# Editing a minibinder against a DUF7666 domain

The target is a DUF7666 domain-containing protein from Actinomycetes. Its binding site combines the strands and loops at the start of the chain with a helical patch and neighboring loops.

Target sequence: MAVHLHSARVTLTGGVVIDVTGLDLTDPQTWVDYTGAEVIDDRVVLYKAVDDELRAGHSYRLTAYPVGEDVTAPDWRDDHGCGYGLHASPHPHQALAHYGDAKRMLRVTVPLADLRPIPGGTAKAKAATVHVLDEVSLDGEPLSGVR

Starting 75-residue binder: QGVTIRLTYEDKDTGDTLDLEIILTEDRQKIIYKSDDFKVTVNAIIFPSGFVYALIEVENKNGEISTLEVFYRLQ

A model of the two together, with the target as the first chain:
Amino acid sequence: MAVHLHSARVTLTGGVVIDVTGLDLTDPQTWVDYTGAEVIDDRVVLYKAVDDELRAGHSYRLTAYPVGEDVTAPDWRDDHGCGYGLHASPHPHQALAHYGDAKRMLRVTVPLADLRPIPGGTAKAKAATVHVLDEVSLDGEPLSGVR
Amino acid sequence: QGVTIRLTYEDKDTGDTLDLEIILTEDRQKIIYKSDDFKVTVNAIIFPSGFVYALIEVENKNGEISTLEVFYRLQ
Repeated sequence: MAVHLHSARVTLTGGVVIDVTGLDLTDPQTWVDYTGAEVIDDRVVLYKAVDDELRAGHSYRLTAYPVGEDVTAPDWRDDHGCGYGLHASPHPHQALAHYGDAKRMLRVTVPLADLRPIPGGTAKAKAATVHVLDEVSLDGEPLSGVR
Repeated sequence: QGVTIRLTYEDKDTGDTLDLEIILTEDRQKIIYKSDDFKVTVNAIIFPSGFVYALIEVENKNGEISTLEVFYRLQ
């Protein structure tokens, strides 16, 4: 059992404890290197958990993520804070931790330079615009007959 | 099948300690533990492959949140 500790004010005992507070997880390259997110042609591949209608977000403002399209946040703020952008996670398990009731999973892509990681161990990043690459299974595997 | 995560947690700001025992019984599970000293929120995923991920947020009595990511593989 490995535990990544994202706080300097805490001492943990149990499993293999990895203190990651020394990493600048607002830096896109550091975040990619740490999380193991896939990079293809300077674009980061991320996972977005969505409902049965390919939507996600606050219940009063759901955003649609149609496959093959670019999606732009209506309320972009260029910072590293939660909100004000389109959020996605480096792996499907982290996306599901943020949206446990999700029914479907999408891969989205973001240029590395446009990525805004959210620090503090939240396992997510935001961007102003994402490209919706394809749909995958909830554990991130290709759907049958799809690559 | 059940998965147990055991951690001993000490907050350096408050001096409070917590023996955390998290029992996961479902594929996707949210658990909230509350005491006088801590609020713990657990969001956990168990995949059919036996991979386990838990995002754990521990709020101390001063409202400060510490985040833990737990990675586990069932044998």

The binder's first and sixth strands pair with the target's backbone between Ala2 and Thr13, while its fourth and fifth strands face the target's helix around His93, Leu96 and Ala97. All structures and binding outcomes here are computed, with no experiment behind them.

Each candidate carries edits to the binder and is compared with the parent sequence, the best design up to that point.

## Ala5, Ser7, Asp12 and Arg72

The first candidate has alanine in place of Ile5, serine in place of Leu7, aspartate in place of Lys12 and arginine in place of Tyr72, and the predicted effect on binding is unfavorable. On the first strand, Ala5 only grazes target Met1, and Ser7 trades nonpolar contacts for a hydrogen bond to the backbone of target Gly14. Asp12 adds a hydrogen bond to target Thr11, and Arg72 stays against Met1.

Elsewhere, binder Arg28 loses its bonds to the target's backbone. The new polar contacts may not repay these losses, and the edits are dropped.

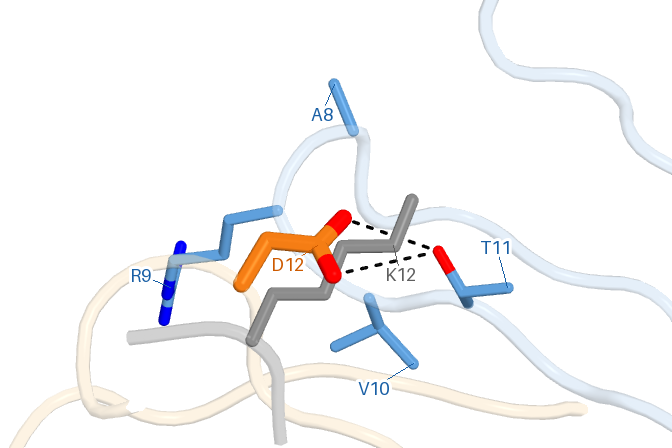
Aspartate in place of Lys12 near target Arg9 and Thr11, with the old side chain gray, the new one orange and target residues blue. In every panel, a dashed line is a polar contact in that particular model; a bond that most other predictions lack is treated as absent in the text.

## Methionine in place of Phe47

With methionine in place of Phe47, on the fourth strand, the binder is predicted to bind much less tightly. The flexible chain reaches the same target residues as the ring: His93, Leu96 and Asp139. Binder Asn43 loses touch with target Ala97, but such small shifts do not explain so large a drop. Phe47 stays.

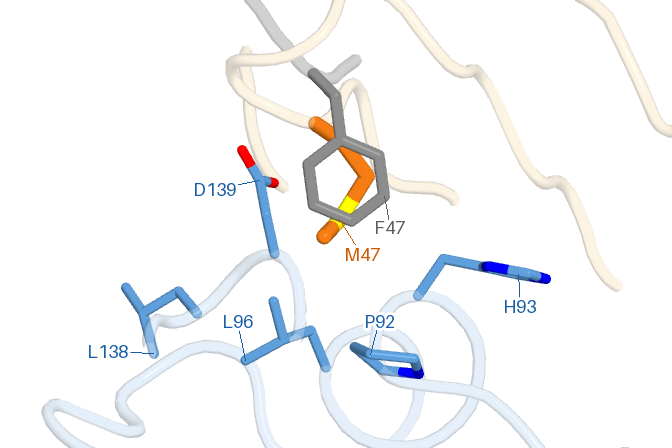
Methionine in place of Phe47, beside target His93, Leu96 and Asp139.

## Phenylalanine in place of Tyr53

The thing to know about phenylalanine in place of Tyr53 is that it greatly weakens the predicted interaction. The fifth-strand tyrosine lies against target His93, Gln94 and Ala97, whereas the candidate cannot be placed reliably on the target. Only a hydroxyl is removed, which suggests that it matters in this partly polar patch, although no hydrogen bond from it is identified. Tyr53 stays.

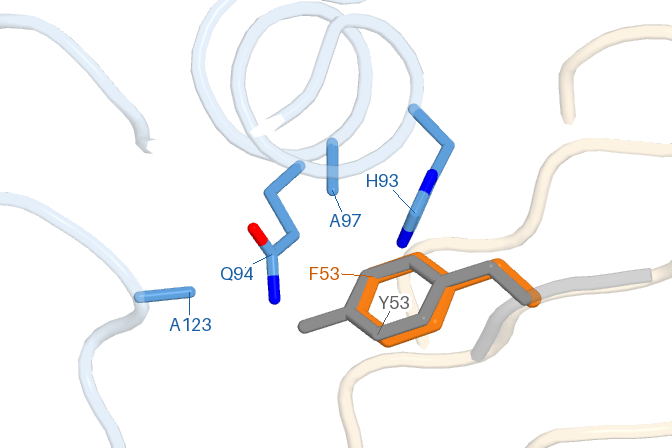
Phenylalanine in place of Tyr53, with target His93, Gln94 and Ala97.

## Tyr11, Tyr12, Lys64 and Met69

If the binder takes tyrosine in place of both Asp11 and Lys12, lysine in place of Glu64 and methionine in place of Glu69, the target is expected to find it a far looser partner. No dependable binding arrangement emerges.

In the parent sequence, positions 11, 12 and 64 sit by target Arg9, and Glu69 hydrogen-bonds to target His6 and Gln94. Removing acids near an arginine and erasing those bonds could both hurt. None of the edits is kept.

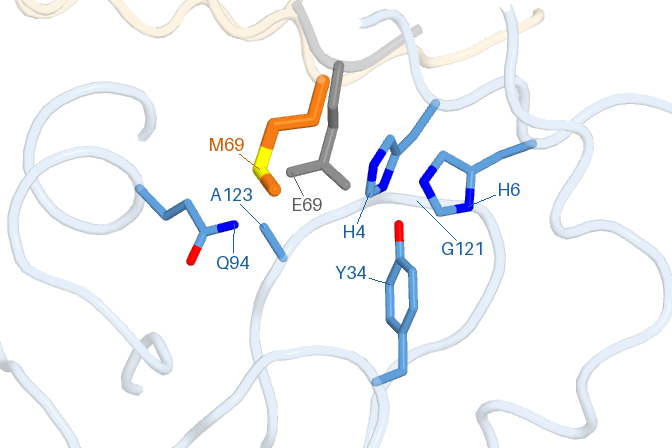
Methionine in place of Glu69, laid onto the parent's pose near target His4, His6 and Gln94.

## Asn11, Asp45, Val47 and His53

The binder next receives asparagine in place of Asp11, aspartate in place of Ile45, valine in place of Phe47 and histidine in place of Tyr53, and its predicted affinity falls sharply. Its position on the target is again uncertain. Asp11 only brushes target Arg9, but the other replaced residues cover the target's helix. A charge beside target Leu96 and smaller neighbors plausibly spoil that cover, so the parent sequence stands.

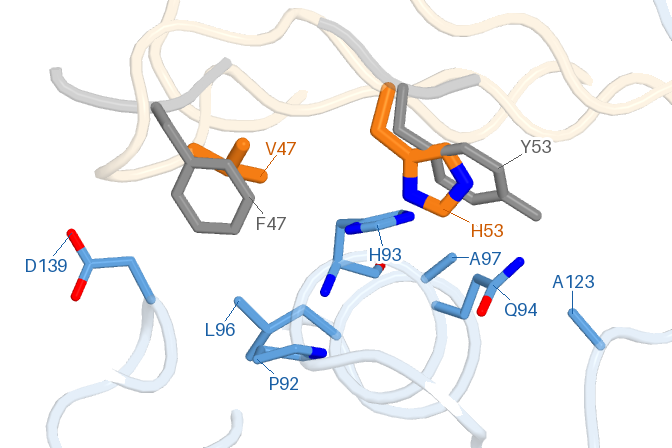
Histidine in place of Tyr53 and valine in place of Phe47, laid onto the parent's pose near target His93, Leu96 and Ala97.

## Lysine in place of Phe47

The candidate with lysine in place of Phe47 is predicted to bind about as well as the parent sequence. Lysine merely skims target His93 and Asp139 and leaves Leu96, while binder Ile45 gains contact with His93. The ring is evidently dispensable, though the contacts do not reveal why lysine is tolerated when methionine alone is not. The edit is not adopted.

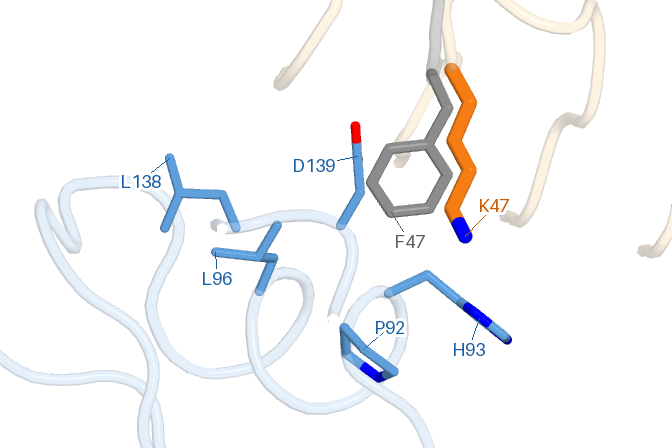
Lysine in place of Phe47, near target His93, Leu96 and Asp139.

## Glutamate in place of Tyr72

For glutamate in place of Tyr72, on the sixth strand, the computed verdict is favorable. Glutamate still rests against target Met1 and adds a hydrogen bond to its backbone. An acid may suit this spot because the free amino end of a chain can carry positive charge. Glu72 enters the parent sequence.

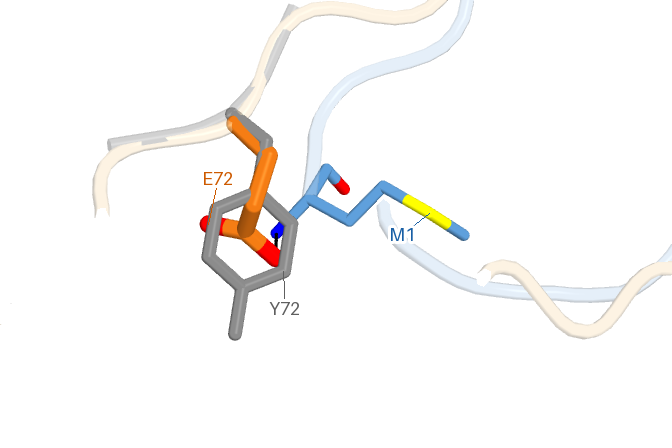
Glutamate in place of Tyr72, next to target Met1.

## Valine in place of Ile45

Following the edit to valine in place of Ile45, the binder is expected to hold the target more tightly. The fourth-strand residue keeps its contact with target Leu96, and binder Leu55 loses one with target Ala97, so the contacts offer no clear reason. Valine is equally at home in a strand, and its smaller size may fit the helix more comfortably. Val45 is carried forward.

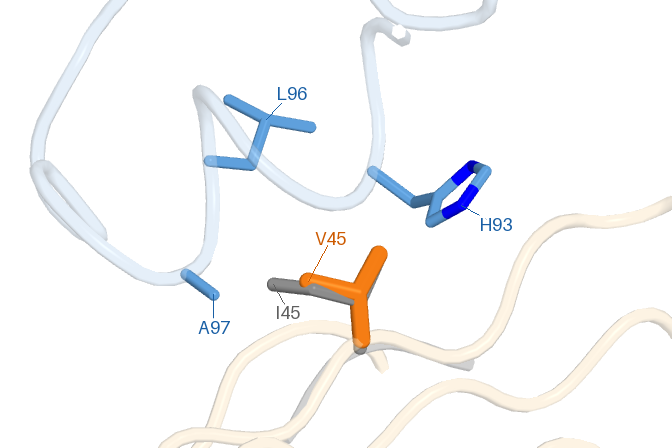
Valine in place of Ile45, facing target His93, Leu96 and Ala97.

## Ser11 and Tyr45

Serine in place of Asp11, together with tyrosine in place of Val45, greatly weakens the modelled interaction. In the current parent sequence, Asp11 forms a salt bridge with target Arg9, which serine cannot do. Tyr45 reaches target His93 as well as Leu96, but binder Phe47 loses contact with target Pro92 and Leu96. Lost charge pairing, crowding or both could be responsible, and the edits are discarded.

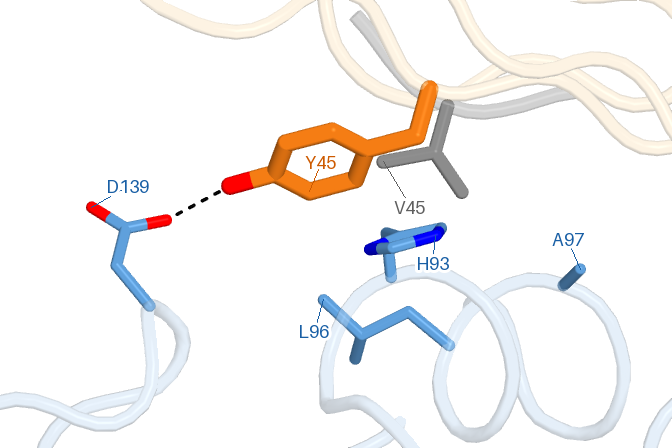
Tyrosine in place of Val45, with target His93, Leu96 and Ala97.

## Lysine in place of Glu10

If lysine is put in place of Glu10, the target is predicted to find the binder an unchanged partner. Both residues pair with target Thr11 through the backbone of the first strand. That bond needs no particular side chain, which probably explains why reversing the charge matters so little. Glu10 stays.

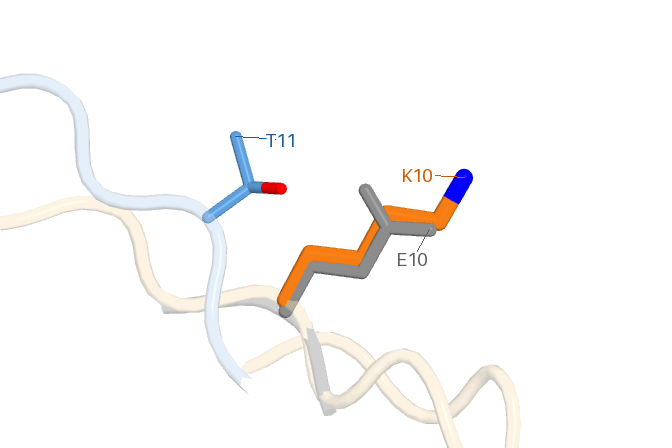
Lysine in place of Glu10, opposite target Thr11.

## Isoleucine in place of Phe51

With isoleucine in place of Phe51, on the fifth strand, predicted affinity falls. Both side chains touch target His93, but a flat aromatic ring may meet histidine better than a branched chain does. Binder Leu7 also loses contact with target Leu12, amid other small shifts. Phe51 is retained.

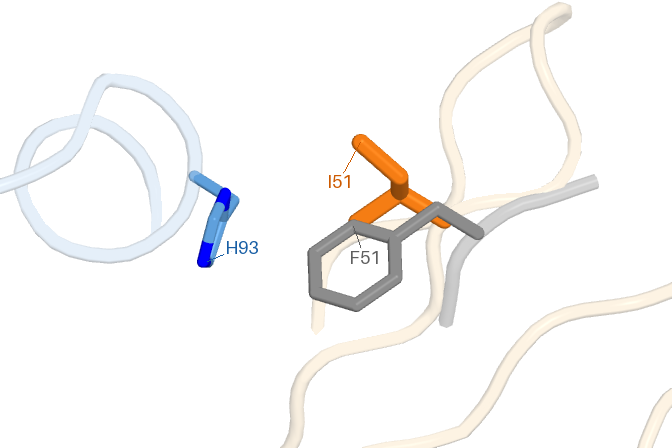
Isoleucine in place of Phe51, beside target His93.

## Glu13, Ile24, Asp47 and Val67

A candidate with glutamate in place of Asp13, isoleucine in place of Leu24, aspartate in place of Phe47 and valine in place of Thr67 is predicted to bind less avidly than the parent sequence. Glu13 loses the loop's salt bridge to target Arg9, and Asp47 gives up the helix contacts while bringing a like charge near target Asp139.

Val67 trades a hydrogen bond to the backbone of target Gly120 for nonpolar contact with Gly120 and His6. Position 24 makes no lasting contact with the target. No single edit can be blamed, and the set is dropped.

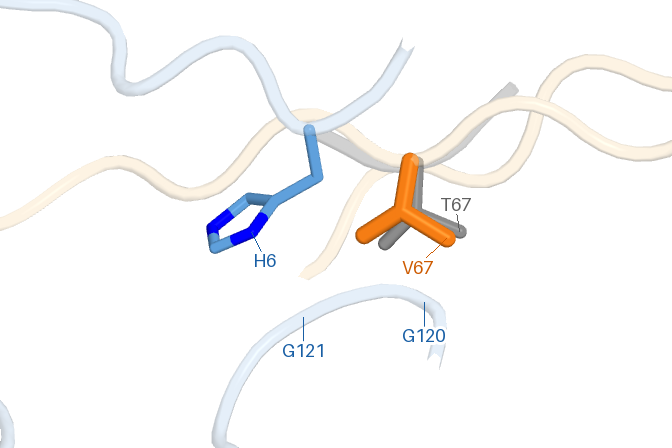
Valine in place of Thr67, near target His6, Gly120 and Gly121.

## Ile6, Met7, Arg10 and Lys28

For isoleucine in place of Arg6, methionine in place of Leu7, arginine in place of Glu10 and lysine in place of Arg28, the predicted effect is strongly unfavorable. Position 6 remains marginal and Arg10 keeps its backbone pairing, but Met7 shifts from target Met1 and Gly14 toward Val3.

On the third strand, Arg28 bonds to the backbone of target Gly100 and Ala102 and touches Leu96, whereas lysine holds only Gly100. Arginine's broad, forked tip may be needed to span this loop, though that edit is not tested alone. The parent sequence stands.

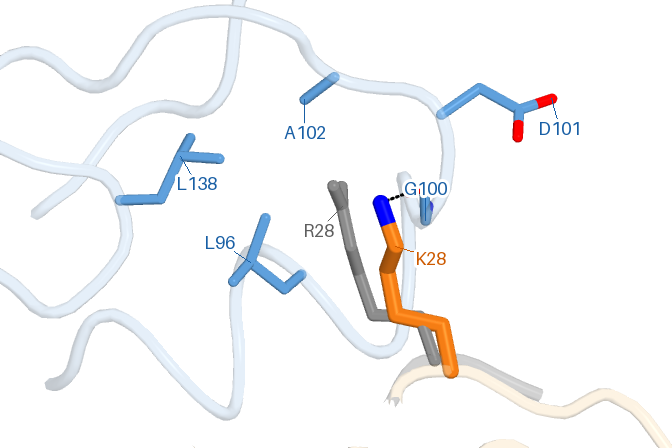
Lysine in place of Arg28, with target Leu96, Gly100 and Ala102.

## Valine in place of Glu69

With valine in place of Glu69, the binder is expected to bind far less tightly. The sixth strand still pairs with the backbone of target His4, but the hydrogen bonds to target His6 and Gln94 disappear. Glutamate appears to link the target's strand region to its helix, which a short nonpolar side chain cannot do. Glu69 stays.

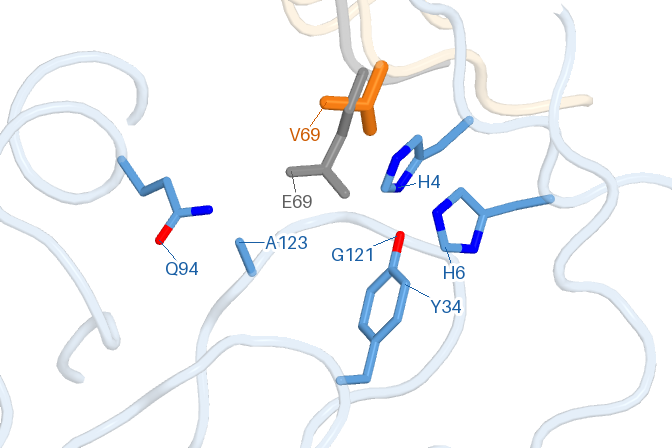
Valine in place of Glu69, near target His4, His6 and Gln94.

## Val9, Met47, Lys48 and Ile68

Together, valine in place of Tyr9, methionine in place of Phe47, lysine in place of Pro48 and isoleucine in place of Leu68 strengthen the predicted interaction. Val9 and Ile68 preserve contact with target Leu12, and Val9 with target Val10. Met47 touches target His93, Leu96 and Asp139 but lets go of Pro92.

In the loop, Lys48 meets Asp139 and hydrogen-bonds to it through the binder's backbone, where proline has no amide hydrogen to offer. This may contribute, but no edit is isolated. Methionine fares poorly alone, so its effect seems to depend on context. All four edits are carried forward.

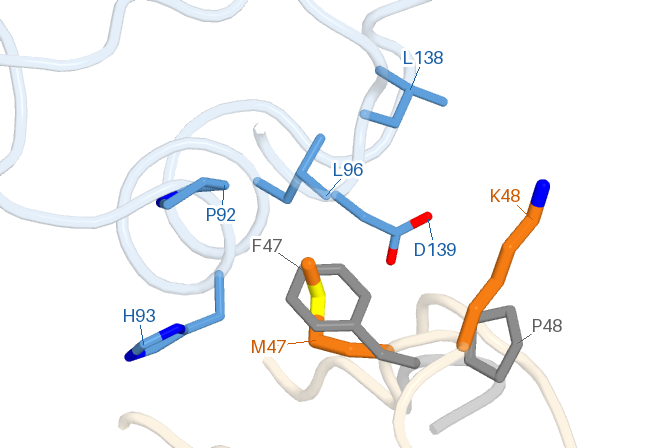
Methionine in place of Phe47 and lysine in place of Pro48, near target His93, Leu96 and Asp139.

## Tyrosine in place of Leu55

Given tyrosine in place of Leu55, the target is expected to find the binder much the same partner. The fifth-strand leucine only brushes target His98, Gly121 and Thr122, while the longer tyrosine settles against Thr122. The added contact seems too peripheral to matter, and Leu55 stays.

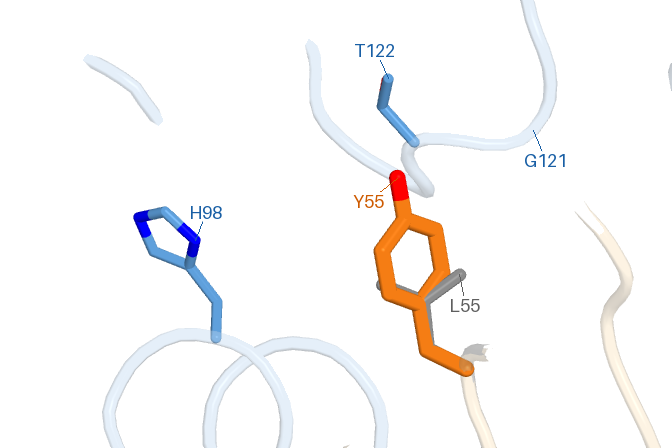
Tyrosine in place of Leu55, with target His98, Gly121 and Thr122.

## Phenylalanine in place of Val45

When the binder takes phenylalanine in place of Val45, its computed affinity falls. The ring touches target Leu96 but loses valine's contact with Ala97. Binder Met47 also leaves Leu96, and Lys48 loses its bond to target Asp139. As with tyrosine here, bulk seems to displace the neighbors, so Val45 stays.

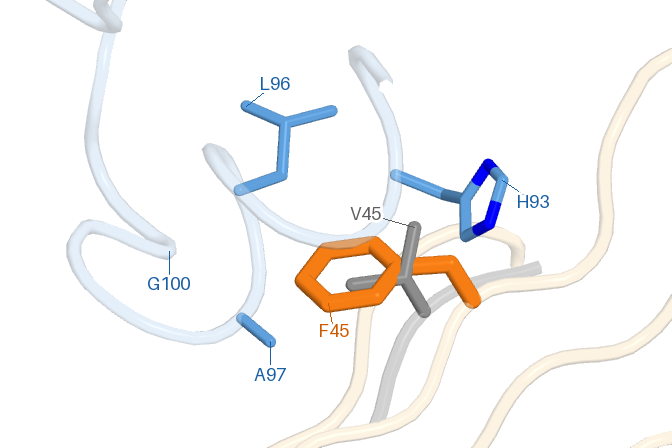
Phenylalanine in place of Val45, facing target Leu96 and Ala97.

## Ile18 and Val67

The candidate with isoleucine in place of Leu18 and valine in place of Thr67 is predicted to bind more avidly than the parent sequence. Position 18, on the second strand, has no persistent target contact. Val67 keeps its backbone pairing with target His6 and gives up the hydrogen bond to Gly120, nestling instead against His6 and the target's loop from Gly120 to Thr122. Binder Glu69 gains a hydrogen bond to target Tyr34.

A snugger nonpolar fit is plausible, but Val67 also appears in an earlier unsuccessful set and is never tested alone. Both edits are kept.

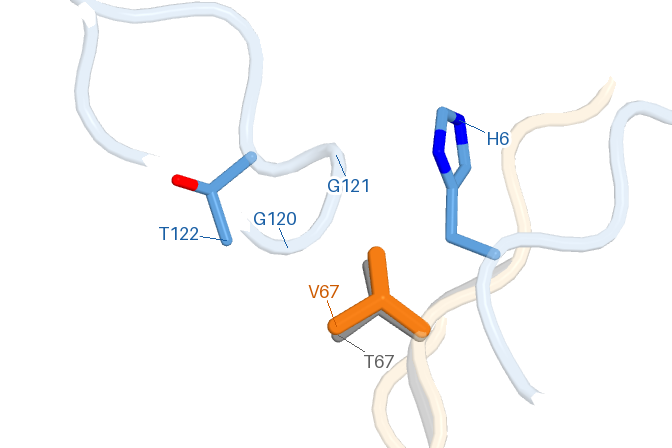
Valine in place of Thr67, with target His6, Gly120, Gly121 and Thr122.

## What this target wants from a binder

The best design carries Val9, Ile18, Val45, Met47, Lys48, Val67, Ile68 and Glu72. It is predicted to bind far better than the starting design, with a confidently modelled interface.

Final binder: QGVTIRLTVEDKDTGDTIDLEIILTEDRQKIIYKSDDFKVTVNAVIMKSGFVYALIEVENKNGEISVIEVFERLQ

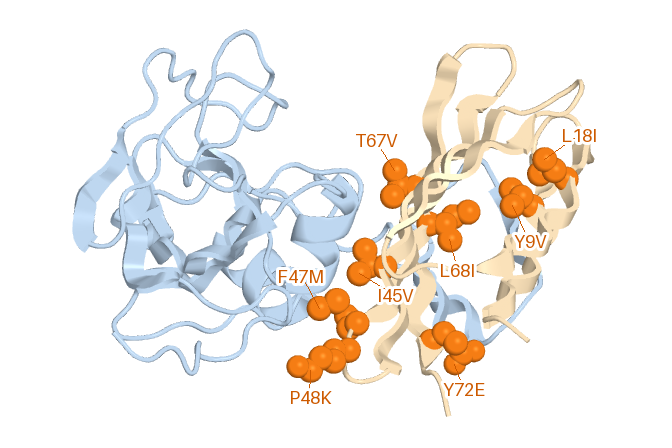
The final complex, with the target pale blue, the binder pale orange and side chains that differ from the start as orange spheres.

The predictions favor first and sixth strands that pair with the target's backbone, with nonpolar binder residues at 5, 7, 9, 68 and 70 covering target Met1, Val3, Val10 and Leu12. Glutamate is favored at binder position 69, where it links target His6, Gln94 and Tyr34. It also suits position 72, although its bond to Met1 is absent from the final model.

Against the target's helix, the predictions favor tyrosine at binder position 53, phenylalanine at 51 and a compact valine at 45. Evidence from combined edits also supports Arg28 by the target's Gly100 loop, Lys48 by its Asp139, Val67 by its Gly120 loop and acidic residues near its Arg9. Binder positions 10 and 55 tolerate the single edits tried, while 47 depends on context.

The changes to avoid, on these predictions, are a bulky ring at 45, loss of the ring at 51, loss of the hydroxyl at 53 and a nonpolar side chain at 69.